# Substitutions in a nanobody against a Photorhabdus cytoplasmic protein

Target, a cytoplasmic protein from Photorhabdus, or possibly one domain of it: MRVISRTPFIEAQKRFPNERDAIQGVYLLLKSLNVKTPLELKQYFPSLDRFKYRARWWCIDIGGNNVRLLAFIEFSMGHCYIKHILSHTEYDKLTDYYRRNRA

Starting nanobody (VHH): EVQLVESGGGLVQPGGSLRLSCAASGRTSRILSMAWYRQAPGKGRELVAGIVIYLRPDYADSVKGRFTISRDNAKNTLYLQMNSLRPEDTAVYYCAASLAFFPGGFRPMERRVNYWGQGTLVTVSS

Here is the predicted structure of the unmutated complex.
């Protein structure tokens, strides 16, 4: 897939050094995959789940649920736009924000 | 389909060594994760060691420093080098493969294993 961009992964590896290898592995796998549907992507990432409060936003767990990736994914074009890479606590706060600010 | 065939089990004295092999055949290019599990008599199956693509190998605490997992991609073979064997290592050892990526470690892998081998018995006894 085309991953836009590498920068959030680099920043997350600095913030979460214990999950550095897992964060890098997610980036490399997303970049190497050629998938066209959420079901196909879920075969590679079993934790893949929809983000309830934004259309076409998806969540992937990293590092045993310590870190979460949130992305906008356009499956028809194979584009993955990284929105956030956050701790579990930060993710919960962000979820509350998007719940109150529905599009 | 993928088939997994284990070999290298047997009887060994405490402090001895064995090398387990798992030959994978069929459509192996889609396998992202491989592991060794073991099951002692009357106990549940437990993770011994695992390899996920792009990640360092991971080990159960009980085998760290004694066991080494490796994969030969050219031969489609997973290995477990077992050194300093103890009686509590006695078990049937199973090769496992998954099409999924496990960035958080191998705990969820058992529920997502796509292919199991038949098992090979390792007995560590005086």
């Amino acid at each position: 897939m085309r991953v836009i961009s590498r920068t959030p992964f680099i920043e997350a590896q600095k913030r979460f050094p214990n999950e550095r290898d897992a964060i890098q592995g997610v980036y490399l796998l997303l970049k190497s995959l050629n998938v066209k549907t959420p079901l196909e992507l879920k075969q590679y990432f079993p934790s893949l789940d929809r983000f309830k409060y934004r259309a076409r936003w998806w969540c992937i767990d990293i590092g045993g649920n310590n870190v979460r990736l949130l992305a906008f994914i356009e499956f028809s074009m194979g584009h993955c736009y990284i929105k956030h890479i956050l701790s579990h606590t930060e993710y919960d706060k962000l979820t509350d924000y998007y719940r109150r600010n529905r599009a | 389909e993928v088939q997994l065939v284990e070999s290298g089990g047997g009887l060994v004295q405490p402090g001895g060594s064995l090398r387990l092999s798992c030959a994978a055949s069929g459509r192996t290019s889609r396998i992202l994760s491989m592991a060794w599990y073991r099951q002692a008599p009357g106990k549940g199956r437990e993770l011994v060691a695992g390899i996920v693509i792009y990640l360092r190998p991971d080990y159960a605490d009980s085998v760290k420093g004694r066991f080494t997992i490796s994969r030969d991609n050219a031969k489609n073979t997973l290995y477990l080098q077992m050194n300093s064997l103890r009686p509590e290592d006695t078990a049937v050892y199973y090769c496992a493969a998954s099409l999924a990526f496990f960035p958080g470690g191998f705990r969820p892998m058992e529920r997502r294993v796509n292919y199991w081998g038949q098992g090979t018995l390792v007995t560590v006894s005086s």

The site on the target combined helical residues, including D21, A22, G25, V26, L28, L29, Q43 and Y44, with loop residues at F45, P46 and I62 to G64. Much of this surface was nonpolar. Numbering is sequential along each chain and follows no antibody scheme.

In the starting binder, R30 of CDR1 formed a hydrogen bond with target Y44, and L32 lay against target L29 and Y44. In CDR2, Y54 covered target G25, L28 and L29, while L55 touched target D21 and R56 formed a salt bridge with it. In CDR3, F101 sat among target G25, V26, L29 and F45, its backbone hydrogen-bonded to that of target Y44. Binder P103 met target V26, and binder A100 and R112 both rested on target P46.

All structures, and the direction of every change in binding, were computed and not checked by experiment. Each mutant was made from, and compared with, the best design so far.

## R112Y

R112Y was expected to reduce affinity and was not kept. The CDR3 arginine had rested on target P46. Aromatic rings often stack well on proline, but this mutant could not be placed reliably on the target, so no new contacts were available to explain the result.

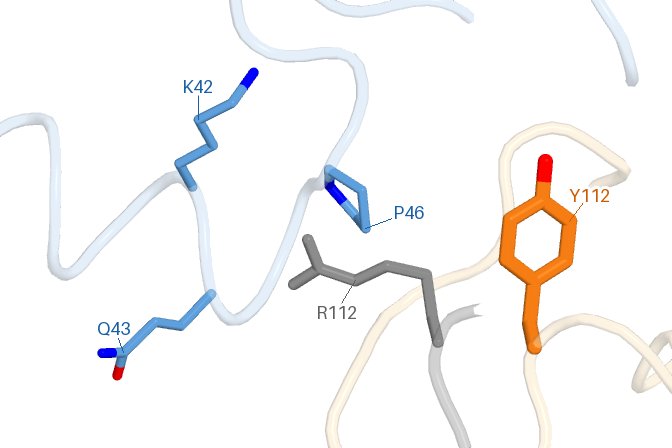
R112Y near target K42, Q43 and P46, with the old side chain in gray, the new one in orange and target residues in blue. The close-ups each come from a single predicted structure, whose polar contacts are dashed; the description keeps to bonds found in a majority of the models.

## L55V+R56H+A100L+G104I

The L55V+R56H+A100L+G104I mutant came out behind in the prediction and was set aside. Its binding geometry was uncertain. A mostly uncharged histidine would be a poor replacement for R56 in the salt bridge to target D21, and valine shortened the neighboring side chain that touched the same aspartate. The other substitutions added bulk near target P46, G63 and G64. Any of these could have contributed.

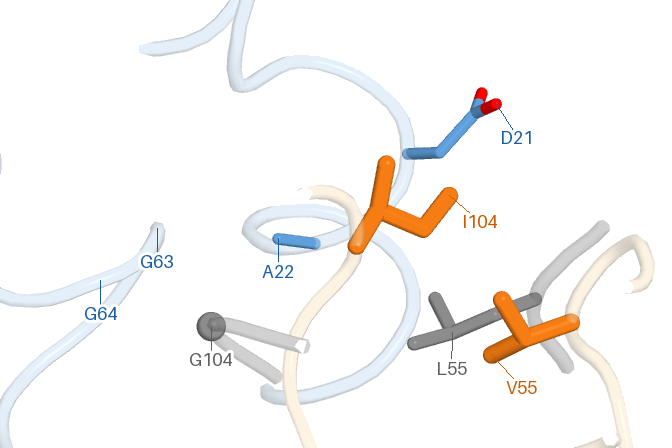
G104I and L55V overlaid on the earlier design's pose, with target D21, A22, G63 and G64.

## L99S+G105N+R112Y+V113I

With L99S+G105N+R112Y+V113I, all in CDR3, the nanobody was predicted to bind better and became the best design so far. N105 reached target G64, where glycine had made no lasting contact, and Y112 lay against target P46. The unchanged binder P103 gained a main-chain hydrogen bond to the backbone of target G63. S99, like the leucine before it, only grazed target Q43 and Y44, and position 113 stayed off the interface.

R112Y had been unfavorable alone, so either its effect depended on the surrounding loop or the other substitutions outweighed its cost.

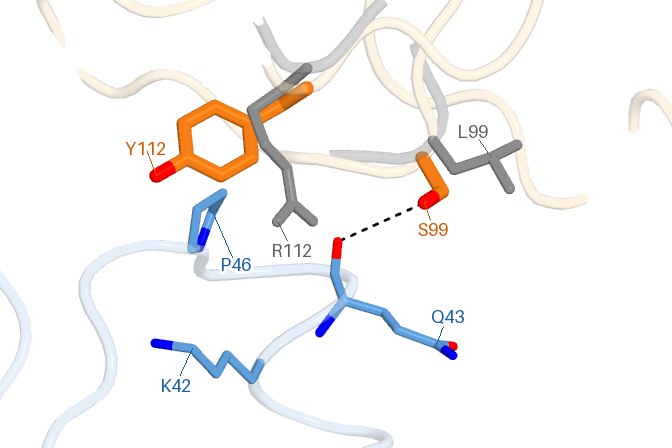
R112Y and L99S with target K42, Q43 and P46.

## S99F

S99F left predicted affinity about the same, and serine stayed. Both side chains merely brushed target Q43 and Y44. A hydrophobic ring generally helps when it becomes buried, and this one apparently found little surface to cover.

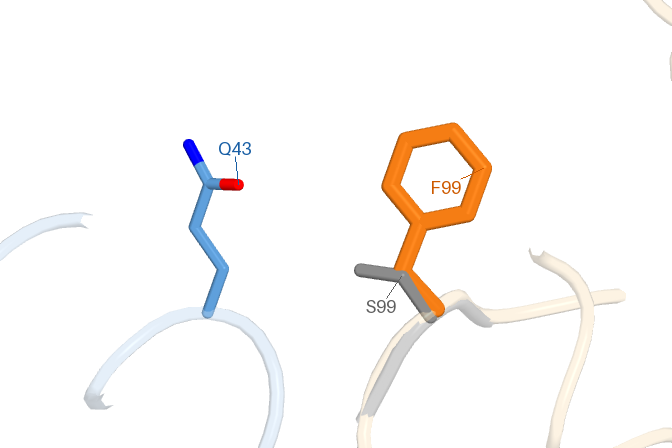
S99F beside target Q43.

## Y54G+Y112I

Y54G+Y112I made the modelled interaction much weaker and was dropped. Glycine removed the CDR2 ring that had covered target G25, L28 and L29, while isoleucine replaced the CDR3 ring on target P46. No dependable complex emerged. Lost aromatic packing was a plausible cause, though the pair did not show which position mattered more.

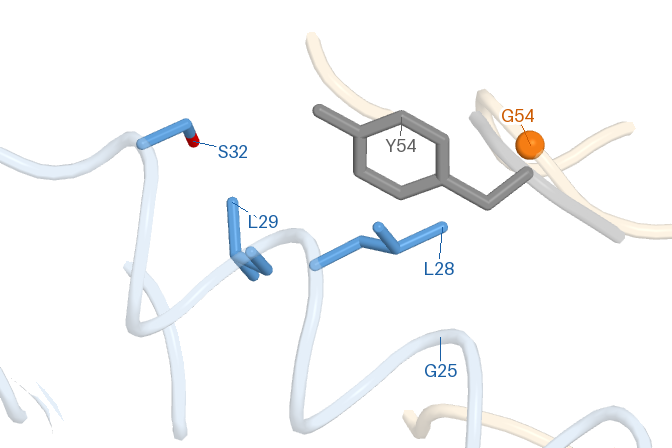
Y54G superimposed on the earlier design's pose, with target G25, L28, L29 and S32.

## L32I+L55R+G104A+N105S

The L32I+L55R+G104A+N105S mutant was far less likely to bind, by the model, and was not carried forward. It altered all three CDRs, at residues facing target L29 and Y44, target D21, and target A22, G63 and G64, respectively. An arginine near an aspartate can look attractive, but the model found no trustworthy arrangement in which to judge that pairing, and the loss could not be traced to one substitution.

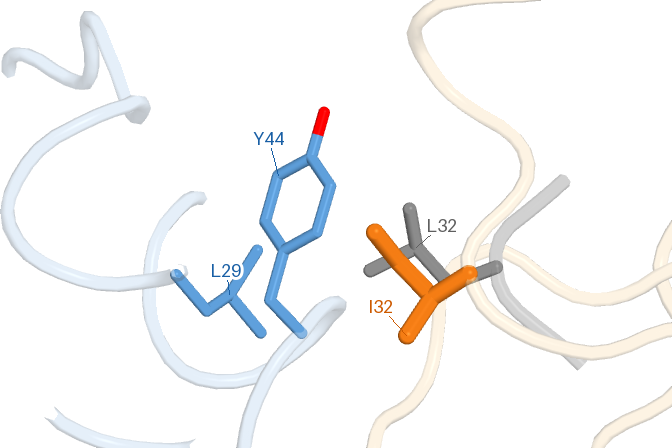
L32I with target L29 and Y44.

## Y54V

Y54V alone was expected to reduce affinity sharply, so tyrosine was retained. The mutant had no well-defined position on the target. Valine is hydrophobic but short and branched, and it probably could not span target G25, L28 and L29 as the flat ring had.

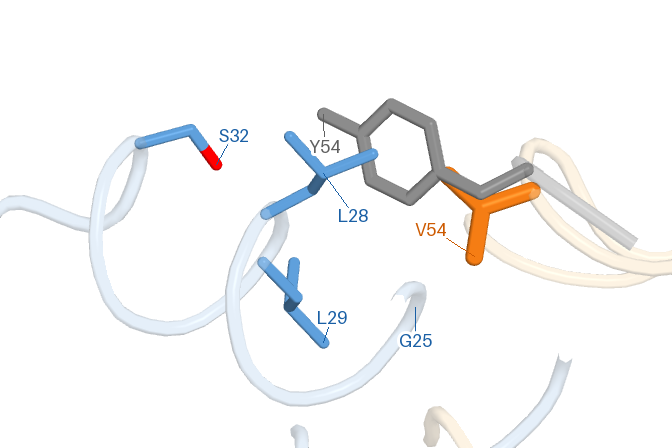
Y54V placed on the earlier design's pose, with target G25, L28, L29 and S32.

## Y54W+L55W

Y54W+L55W came out far behind in the prediction and was discarded. The original CDR2 residues had lain along the target helix from D21 to L29, whereas the mutant could not be seated convincingly. Adjacent tryptophans may have been too bulky for that surface, although neither was tested alone.

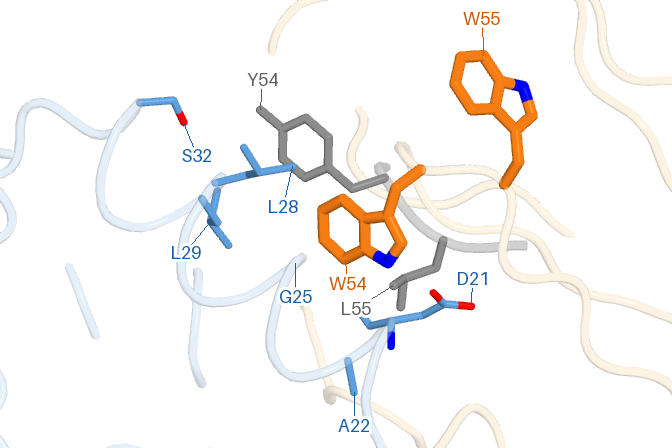
Y54W and L55W with target D21, A22, G25, L28, L29 and S32.

## L32W

The L32W mutant was predicted to bind much worse, and leucine stayed. L32 had fitted against target L29 and Y44, but with tryptophan the binding mode became uncertain. As a single substitution, this pointed to position 32 itself, where there was probably too little room for an indole ring.

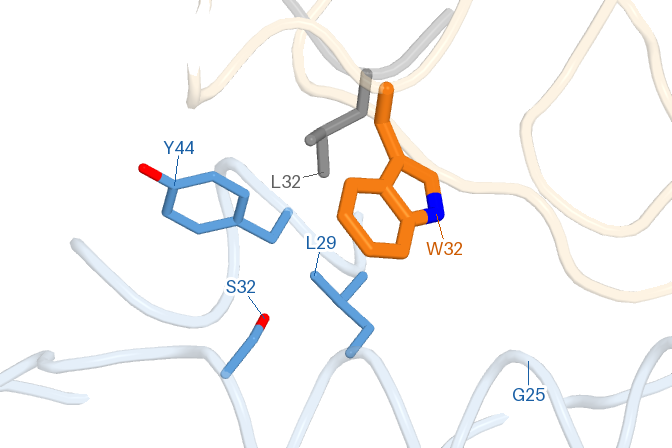
L32W with target G25, L29, S32 and Y44.

## L32V+R56N

L32V+R56N came out roughly level in the prediction and was not adopted. V32 still touched target Y44 but no longer reached target L29, and N56 gave up the salt bridge to target D21. Binder Y54 also lost contact with target G25. These losses did not explain the even result, which suggested that the salt bridge was dispensable here and that position 32 could accept a smaller aliphatic residue.

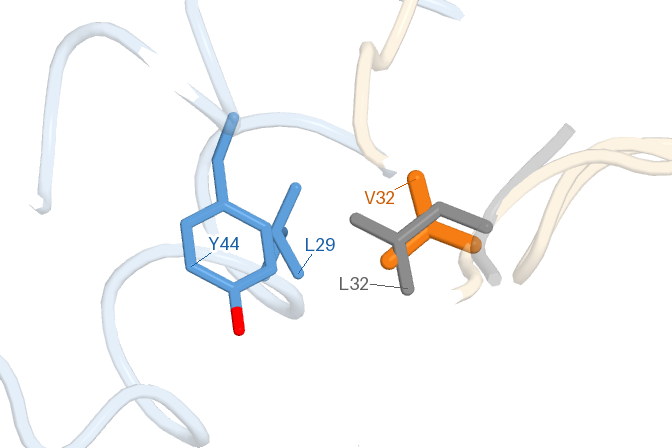
L32V with target L29 and Y44.

## V52A

V52A was expected to enhance affinity, and this mutant became the best design so far. Neither valine nor alanine at this CDR2 position made a steady contact with the target. Elsewhere, binder R56 settled against target D21 and binder F102 against target P46, while binder Y54 lost target G25 and binder L55 lost target D21. The benefit was presumably indirect, perhaps because a smaller side chain let the loops sit differently.

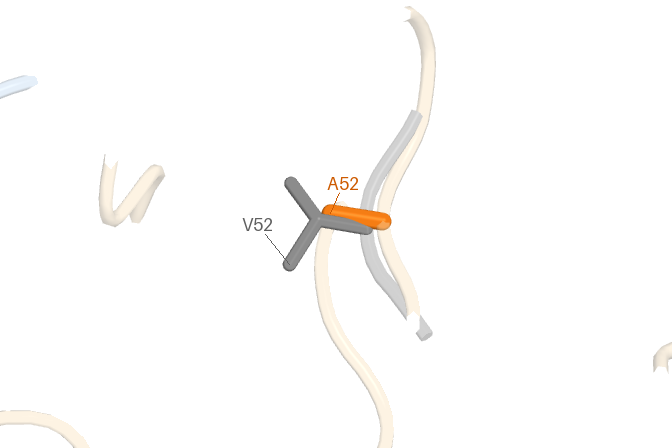
V52A, with no target residue close enough to be drawn.

## S99F+N105G+F106L+P108G

With S99F+N105G+F106L+P108G, the modelled interaction got weaker, and the set was left behind. G105 lacked the asparagine's contact with target G64, F99 only skimmed target Q43 and Y44, and positions 106 and 108 remained without stable contacts. Binder Y54 regained target G25, but binder R56 lost its close packing against target D21, and binder P103 lost target A22. The new glycines may also have made CDR3 more flexible.

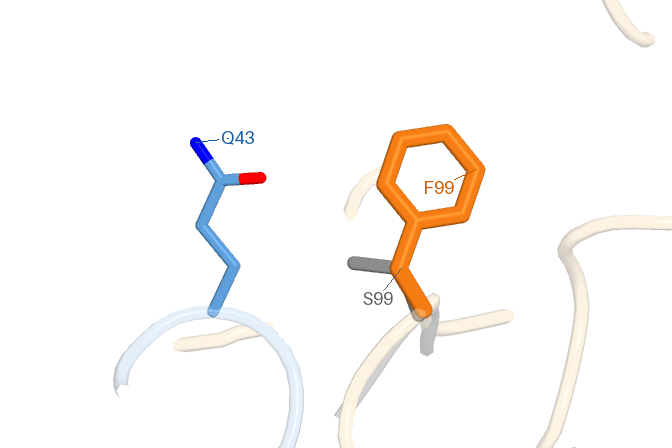
S99F next to target Q43.

## G104L+I113V

G104L+I113V came out ahead in the prediction and became the best design so far. G104 had only lightly touched target E19, A22 and G63, whereas leucine sat against target G63, whose lack of a side chain leaves its backbone accessible. I113V restored the starting residue at a position without steady contact.

Hydrogen bonds appeared from binder Y54 to target S32 and from binder S99 to the backbone of target Q43. In exchange, binder P103 lost its backbone bond to target G63, and the packing of binder R56 and F102 against target D21 and P46 disappeared. Leucine was the more obvious candidate for the gain, but it was not tested alone.

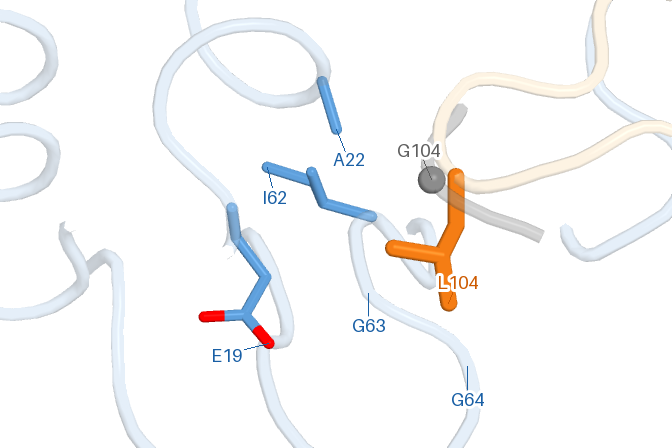
G104L with target E19, A22, I62, G63 and G64.

## S99R

By the model, S99R made the nanobody much less likely to bind, so serine was kept. Arginine only grazed target Q43 and Y44 and did not reproduce the serine's hydrogen bond to the target Q43 backbone. The bond between binder Y54 and target S32 vanished too. Since bulky phenylalanine had been tolerated in an earlier background, the positive charge may have mattered in addition to the lost bonds.

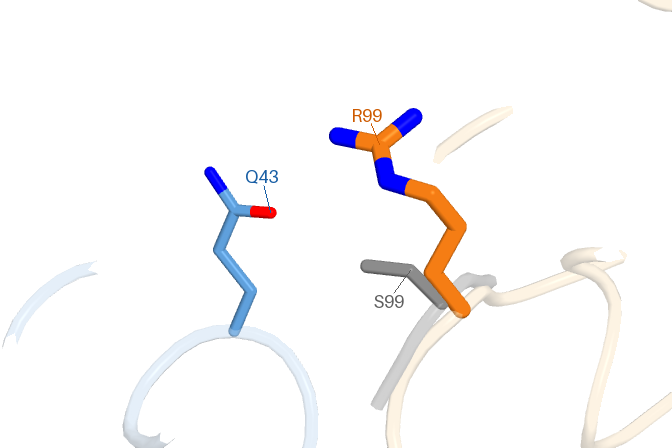
S99R beside target Q43.

## S99V+L104G+R107S+P108R

S99V+L104G+R107S+P108R made little difference to predicted binding and was not taken forward. The hydrogen bonds to target Q43 and S32 were lost, as was the leucine's packing against target G63. However, R108 formed a salt bridge with D61 on a target strand, binder P103 recovered its backbone bond to target G63, and binder R56 and F102 again lay against target D21 and P46. Position 107 stayed out of contact. Gains and losses appeared to cancel.

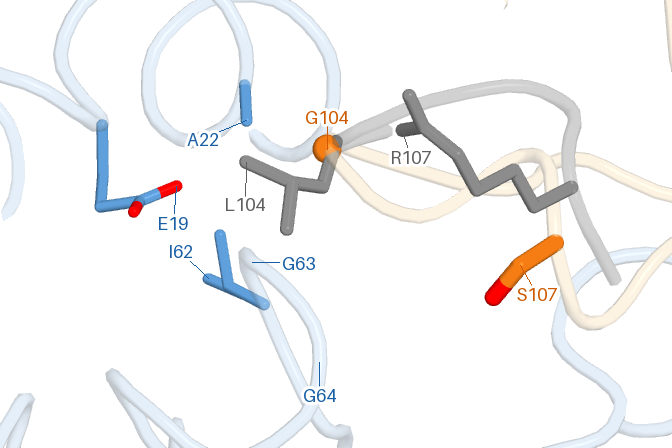
L104G and R107S with target E19, A22, I62, G63 and G64.

## P103M

P103M greatly weakened the modelled interaction and was rejected. The proline had nestled among target A22, V26 and I62, and the methionine mutant gave no reliable complex. Proline both offers a compact nonpolar surface and restrains the backbone, so a long, flexible replacement may have spoiled the fit, the shape of CDR3, or both.

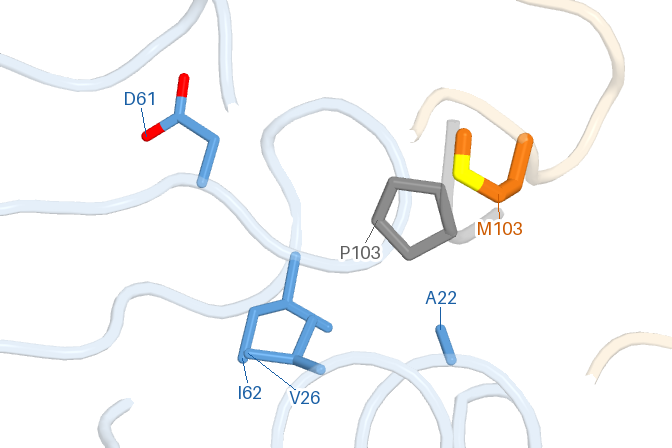
P103M with target A22, V26, D61 and I62.

## L32F+Y54T+S99N+A100R

The L32F+Y54T+S99N+A100R mutant was predicted to bind far worse and was not retained. Its placement was unresolved. Threonine removed the ring that had contacted target L28, L29 and S32, and asparagine replaced the serine bonded to target Q43. Larger residues also arrived beside target L29, Y44 and P46. The result echoed Y54V and L32W without isolating a cause.

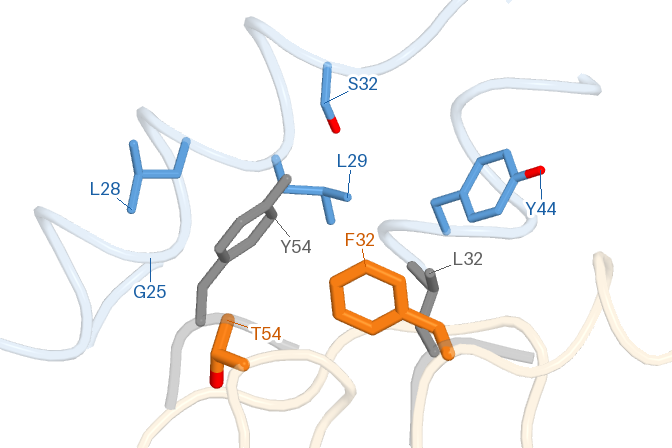
Y54T and L32F overlaid on the earlier design's pose, with target G25, L28, L29, S32 and Y44.

## L32Y+A100D

L32Y+A100D was expected to reduce affinity greatly, leaving the best design so far unchanged. The model could not settle on a bound arrangement. Tyrosine may have crowded target L29 and Y44, where leucine had fitted, and aspartate brought a charge to where alanine had met the nonpolar ring of target P46. Either could account for the loss.

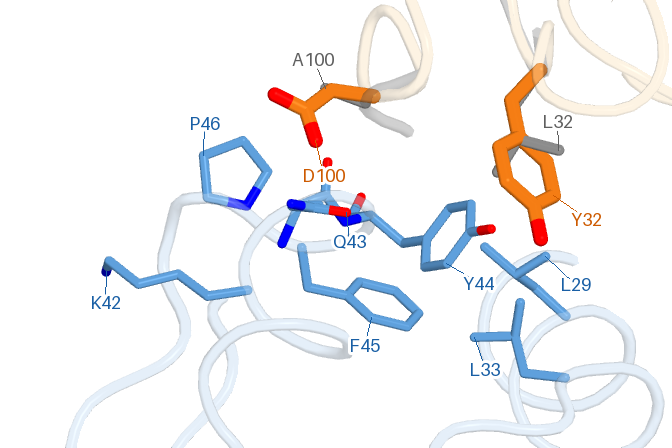
L32Y and A100D on the earlier design's pose, with target L29, L33, K42, Q43, Y44, F45 and P46.

## V52A+L99S+G104L+G105N+R112Y

The best design overall came from the G104L+I113V step. It differed from the start by V52A+L99S+G104L+G105N+R112Y and was predicted to bind far better, with a confidently modelled interface.

Its sequence: EVQLVESGGGLVQPGGSLRLSCAASGRTSRILSMAWYRQAPGKGRELVAGIAIYLRPDYADSVKGRFTISRDNAKNTLYLQMNSLRPEDTAVYYCAASSAFFPLNFRPMERYVNYWGQGTLVTVSS

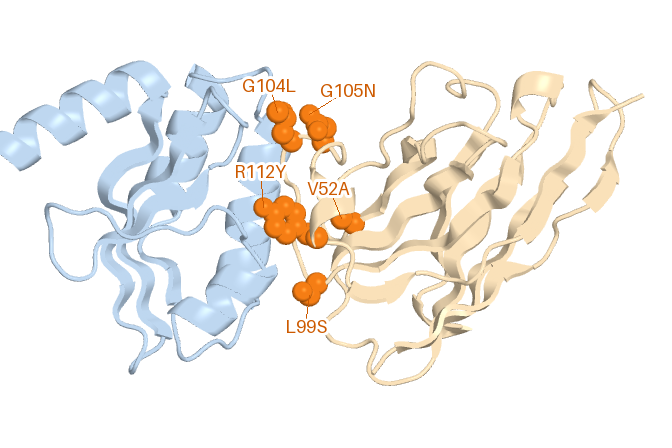
The whole final complex, with the target in pale blue, the binder in pale orange and side chains that differ from the start as orange spheres.

## What the predictions favored

The predictions favored a closely fitted, largely nonpolar interface. It was carried by an aliphatic residue at binder position 32 against target L29 and Y44, tyrosine at 54 against target L28, L29 and S32, and proline at 103 against target A22, V26 and I62. Binder F101 covered the hydrophobic patch around target V26 and F45, though it was never varied.

Around these, the favored binder had alanine at 52, serine at 99 bonded to the target Q43 backbone, leucine at 104 on target G63, asparagine at 105, and A100 and Y112 on target P46. Of the substitutions kept, only V52A was predicted to help on its own, and R112Y alone was unfavorable. The salt bridge from binder R56 to target D21 remained but seemed less important.

The predictions argued against aromatic residues at binder position 32, replacing Y54 or P103, and arginine at 99. Large or charged residues at 100 also looked best avoided, although they were only tried alongside other substitutions.